A binder for the ribosomal silencing factor RsfS from Acidobacteriota faced a problem of mixed chemistry. The site presented tryptophan, tyrosine and leucine side chains, which gain from being covered, alongside acidic and basic groups, which are costly to strip of water unless given a polar partner.

The target sequence was: MDAEIFSRLQKVVAAMEAKKAYHLLALDVSGKTSIADAFVLCSVASSRQAQAVADEVDRVLAQAGVHALSVEGYLHGTWILMDYGDFVLHIFQEDRREYYGLERLWGDAPDITAALRPPQSL

The starting design, a 75-residue minibinder, was: MTEEEFKDFAGPFARTFVKTIIEIAKAIAGGSYTLTADSDEKQTLKAGDLELVVDKSKKEVTLKYKDDTLVFELI

All structures and binding effects described here were computed, not measured. Each step edited the best design so far, called the template, and was judged against it.

## Step 1: Phe17→Met

With Phe17→Met in the binder's second helix, recognition of the target was predicted to improve. Like phenylalanine, methionine lay against the target's Trp79 and Leu81 and kept a backbone hydrogen bond to its Glu72. The binder's neighbouring Thr16 gained a hydrogen bond to that glutamate, suggesting that the slimmer, flexible side chain let the helix settle more favorably. Met17 was carried forward.

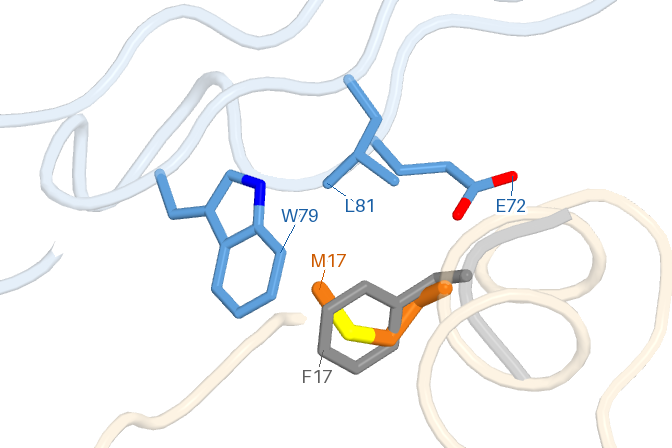
Phe17→Met is shown with the old side chain in gray, the new one in orange, and target residues Glu72, Trp79 and Leu81 in blue. Dashes in these pictures mark polar contacts in a single prediction; the text follows the consensus of the predictions, so the two can differ.

## Step 2: Val71→Asn/Glu73→Leu

There was reason to expect that Val71→Asn/Glu73→Leu, in the binder's fifth strand, made binding much weaker. Val71 had touched the target's His76 and formed a backbone hydrogen bond with it, while Glu73 had rested on the target's Leu75. The variant could not be placed reliably. Asparagine suits strands less well than valine, but neither edit could be blamed alone, and both were dropped.

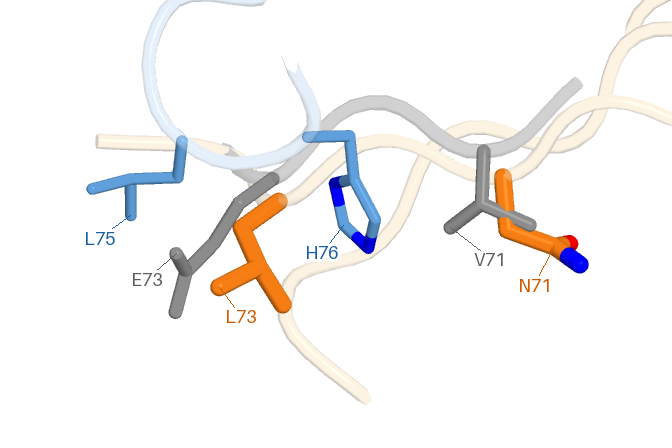
Val71→Asn/Glu73→Leu is superimposed on the earlier design's pose, beside target Leu75 and His76.

## Step 3: Leu70→Ser

The predicted effect of Leu70→Ser, in the same strand, was negative. Leucine had covered the target's Trp79, Arg96 and Tyr100. Serine hydrogen-bonded to the arginine and tyrosine but no longer reached the tryptophan, and the binder's Tyr65 and Phe72 also lost contacts. The new bonds apparently did not repay the lost packing, so Leu70 stayed.

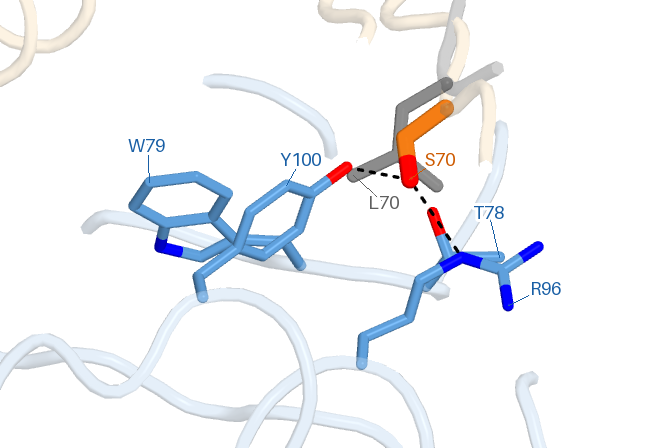
Leu70→Ser appears among target Thr78, Trp79, Arg96 and Tyr100.

## Step 4: Thr16→Tyr

Once Thr16→Tyr was made in the second helix, modelled recognition deteriorated sharply. Threonine had hydrogen-bonded to the target's Ser70, Glu72 and Asp83 while fitting against its Leu81 and Val88. No trustworthy binding arrangement emerged with tyrosine, whose hydroxyl sits at the end of a large ring and probably could not serve such close partners. Thr16 was retained.

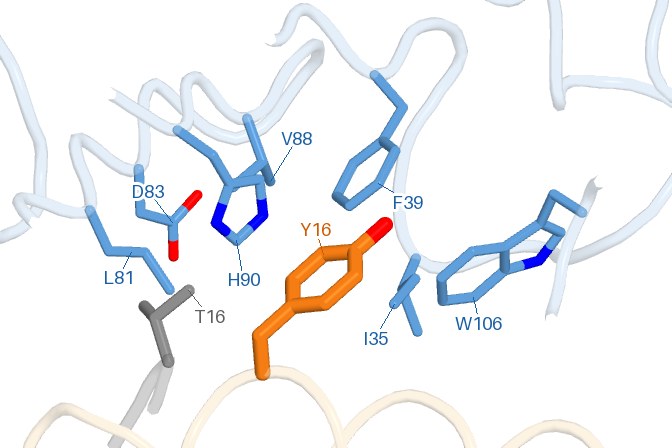
Thr16→Tyr is shown with target residues including Leu81, Asp83, Val88 and His90.

## Step 5: Phe13→His/Lys19→Gln

Phe13→His/Lys19→Gln was expected to make binding stronger. Binder position 13, in a loop, only grazed the target's Glu72 before and after, and helical position 19 remained against the target's Ile35. The binder's Val71 even lost its backbone hydrogen bond to target His76. These contacts did not explain the gain, and both edits entered the template together.

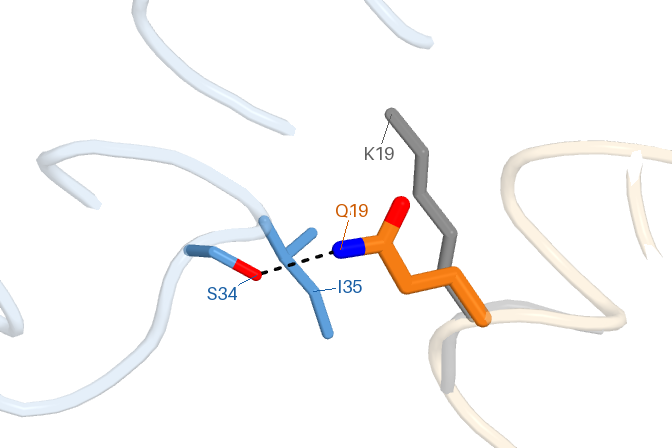
Lys19→Gln is shown beside target Ser34 and Ile35.

## Step 6: Leu70→Glu

The computed effect of Leu70→Glu on binding was negative. Glutamate formed a salt bridge with the target's Arg96 and a hydrogen bond to its Thr78, but gave up leucine's packing against Trp79 and Tyr100. The binder's Asp68 also lost its packing against Arg96 and its hydrogen bond to Tyr100, perhaps because neighbouring carboxylates were competing around the same arginine. The edit was set aside.

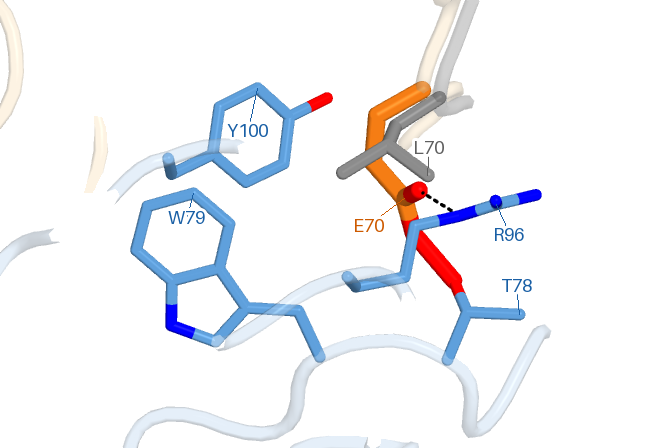
Leu70→Glu is drawn with target Thr78, Trp79, Arg96 and Tyr100.

## Step 7: Leu70→Glu/Val71→Ile

With Leu70→Glu/Val71→Ile, recognition was again predicted to deteriorate. Glu70 engaged the target's Thr78 and Arg96 and this time touched Tyr100, while Ile71 took valine's place on target His76. The binder's Asp68 suffered the same losses as in the previous step. Isoleucine had not rescued the glutamate, and the template stood.

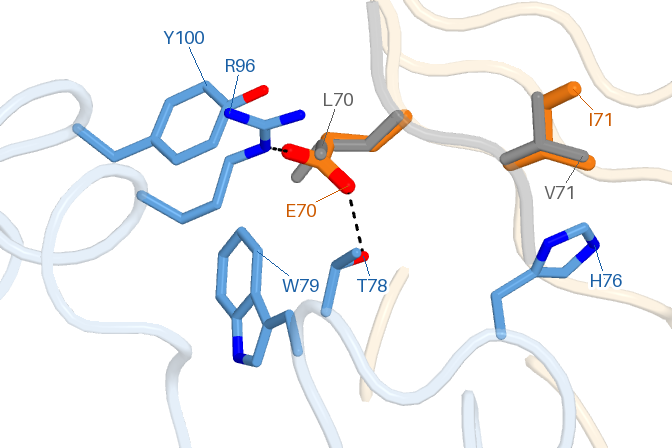
Leu70→Glu/Val71→Ile appears with target His76, Thr78, Trp79, Arg96 and Tyr100.

## Step 8: Ile21→Ser

There was reason to expect that Ile21→Ser, in the second helix, left binding about as strong as before. Isoleucine had leaned on the target's Trp79, whereas serine made no lasting contact with the target. That part of the tryptophan's cover therefore seemed dispensable, but without a gain the edit was not adopted.

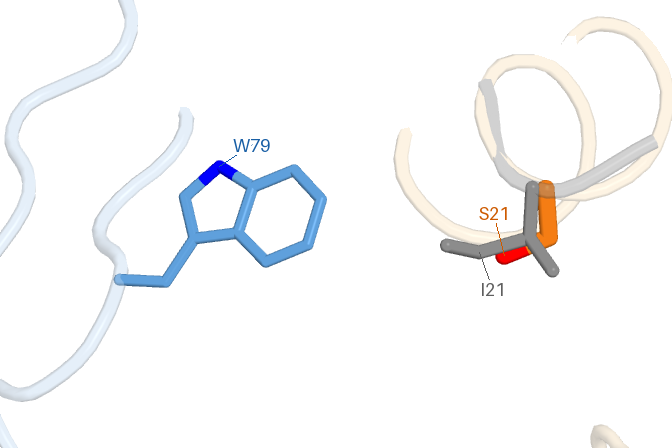
Ile21→Ser is shown near target Trp79.

## Step 9: Tyr65→Met

The modelled effect of Tyr65→Met, in the fourth strand, was roughly neutral. Methionine still lay against the target's Tyr99 and Tyr100, although the backbone hydrogen bond to Tyr99 disappeared. The binder's Asp67 exchanged its own backbone bond to Tyr99 for another hydrogen bond to that residue. An aromatic ring appeared unnecessary for this packing, but the template kept Tyr65.

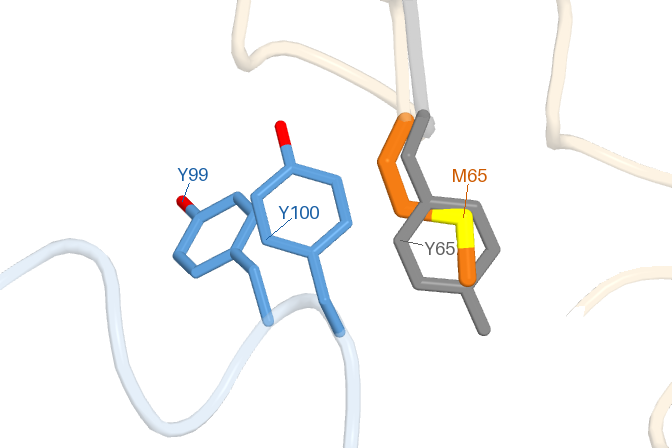
Tyr65→Met is drawn beside target Tyr99 and Tyr100.

## Step 10: Val71→Ile/Ile75→Pro

When Val71→Ile/Ile75→Pro was made, predicted recognition improved. Ile71 offered the target's His76 a slightly larger nonpolar side chain, and the binder's Thr16 gained contact with target Leu81. Position 75, the binder's last residue, had no persistent target contact in either form. Better coverage of the histidine was plausible, but an indirect contribution from proline could not be excluded. Both edits were kept.

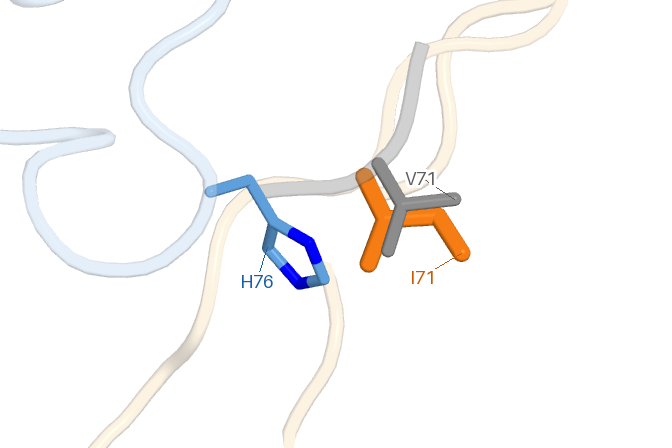
Val71→Ile is shown next to target His76.

## Step 11: Asp68→Asn

Asp68→Asn, in the fifth strand, was expected to make binding far weaker. Aspartate had formed a salt bridge with the target's Arg96, touched Tyr99 and hydrogen-bonded to Tyr100. Asparagine, similar in shape but uncharged, engaged only Tyr100, bonding to its backbone, and the binder shifted on the target. The charge pair had probably anchored this end of the interface, and the edit was rejected.

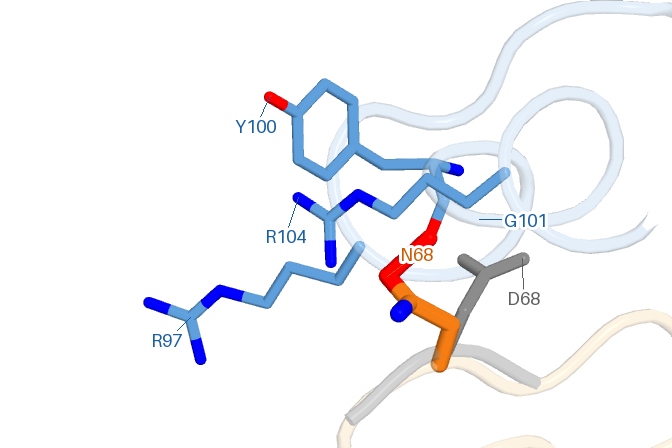
Asp68→Asn is shown with the old binder overlaid on the new pose, near target Arg97, Tyr100, Gly101 and Arg104.

## Step 12: Thr20→Val/Asp68→Asn/Leu70→Glu

The predicted effect of Thr20→Val/Asp68→Asn/Leu70→Glu was positive. In the second helix, Thr20 had touched only the target's Trp79; valine, with a methyl replacing the hydroxyl, also reached His90 and Leu102. Asn68 rested on target Tyr99, while Glu70, giving up leucine's contact with Trp79, took over the salt bridge to Arg96 and hydrogen-bonded to Thr78 and Tyr100.

Each strand edit had been unfavorable alone. Together they plausibly relocated the negative charge instead of removing or doubling it, although valine's share of the gain could not be separated out. All three were carried forward.

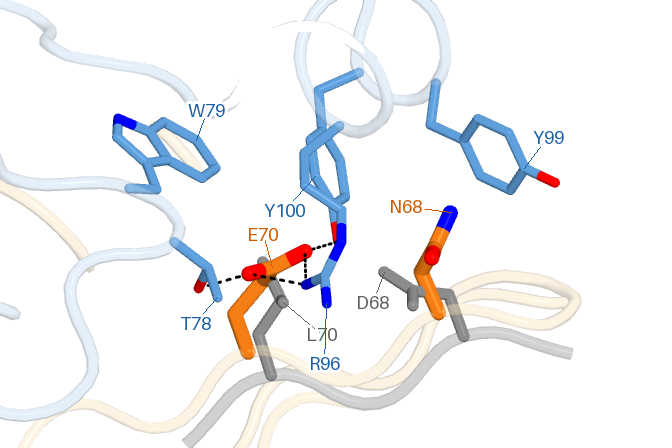
Asp68→Asn/Leu70→Glu appears with target Thr78, Trp79, Arg96, Tyr99 and Tyr100.

## Step 13: His13→Glu/Glu70→Met

With His13→Glu/Glu70→Met, computed recognition deteriorated. Methionine spread over the target's Thr78, Trp79, Arg96 and Tyr100 but supplied neither the salt bridge nor the hydrogen bonds. Glu13, like histidine, merely brushed the target's Glu72, though it now carried a like charge. The unpaired arginine was a likely cause, with repulsion a possible addition. Neither edit was kept.

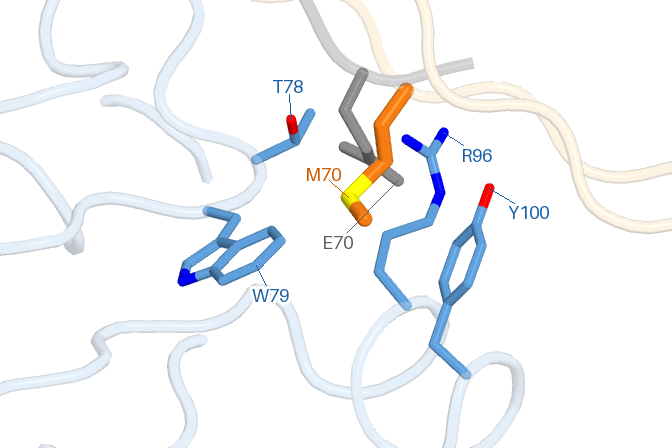
Glu70→Met is drawn among target Thr78, Trp79, Arg96 and Tyr100.

## Step 14: Gly30→Asn

There was reason to expect that Gly30→Asn, in a binder loop, made binding much weaker. Neither residue held a stable contact with the target. Elsewhere, the binder's Met17 lost its backbone hydrogen bond to target Glu72, while its Tyr65 and Phe72 gained contacts, which hardly explained so large a drop. Glycine may have permitted a loop conformation less comfortable for asparagine, and it stayed.

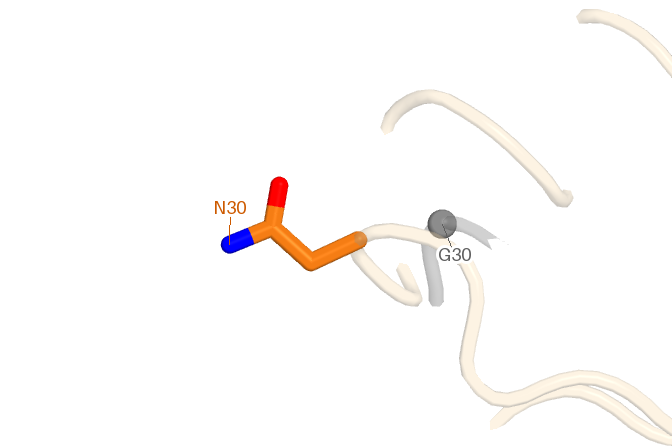
Gly30→Asn is shown with no target residue near enough to draw.

## Step 15: Ile21→Val

The modelled effect of Ile21→Val on binding was positive. Ile21 no longer touched the target consistently in this template, and neither did valine. Along the helix, Thr16 gained hydrogen bonding to the target's Glu72 and contact with Val88 while leaving Leu81, and Met17 parted from target Trp79. Trimming the side chain may have reseated the helix. Val21 was adopted.

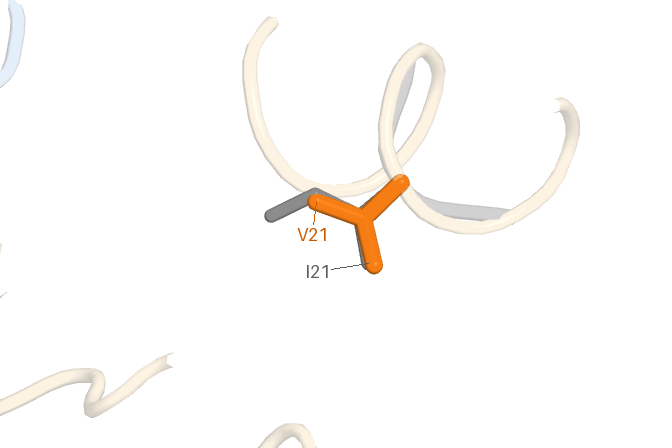
Ile21→Val appears without target residues, none being close enough to include.

## Step 16: Ile24→Val

Once Ile24→Val was made, a helical turn further on, recognition was predicted to deteriorate greatly. Isoleucine had pressed against the target's Leu102, whereas valine only skimmed Tyr100, Leu102 and Leu105. Here the extra carbon seemed necessary to reach the nonpolar surface, so Ile24 remained.

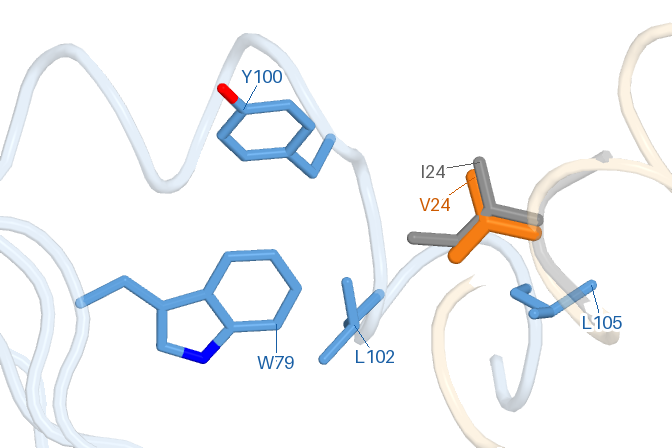
Ile24→Val is shown with target Trp79, Tyr100, Leu102 and Leu105.

## What the target favored

The best design came from step 15 and was predicted to bind far better than the start, with a confidently modelled interface. It carried Phe13→His/Phe17→Met/Lys19→Gln/Thr20→Val/Ile21→Val/Asp68→Asn/Leu70→Glu/Val71→Ile/Ile75→Pro.

Its sequence was: MTEEEFKDFAGPHARTMVQVVIEIAKAIAGGSYTLTADSDEKQTLKAGDLELVVDKSKKEVTLKYKDNTEIFELP

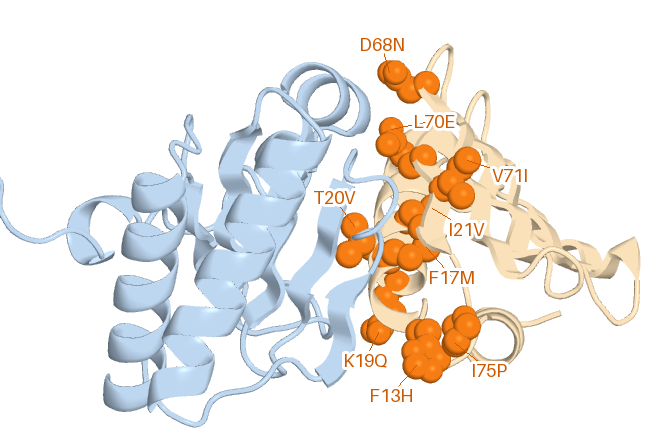
The final complex shows the target in pale blue and the binder in pale orange, with side chains that differ from the start as orange spheres.

Along the binder's second helix, the predictions favored a small hydroxyl-bearing Thr16 facing the target's Glu72 and Asp83. They also favored nonpolar side chains over the target's Trp79, Leu81 and Leu102: flexible Met17, compact Val20 (tested only in combination) and the full reach of Ile24. Position 21 did best as valine without needing to touch the target.

Along the binder's strands, Leu63, Tyr65, Ile71 and Phe72 covered the target's aromatic residues, with methionine an acceptable substitute at 65. The predictions favored a single acidic side chain at binder position 68 or 70 to meet the target's Arg96, and the best design paired Glu70 with neutral Asn68. They argued against having acids at both positions or at neither, and against a bulky ring at 16, a shorter side chain at 24, serine at 70, the Asn71/Leu73 combination and asparagine in place of the loop's Gly30.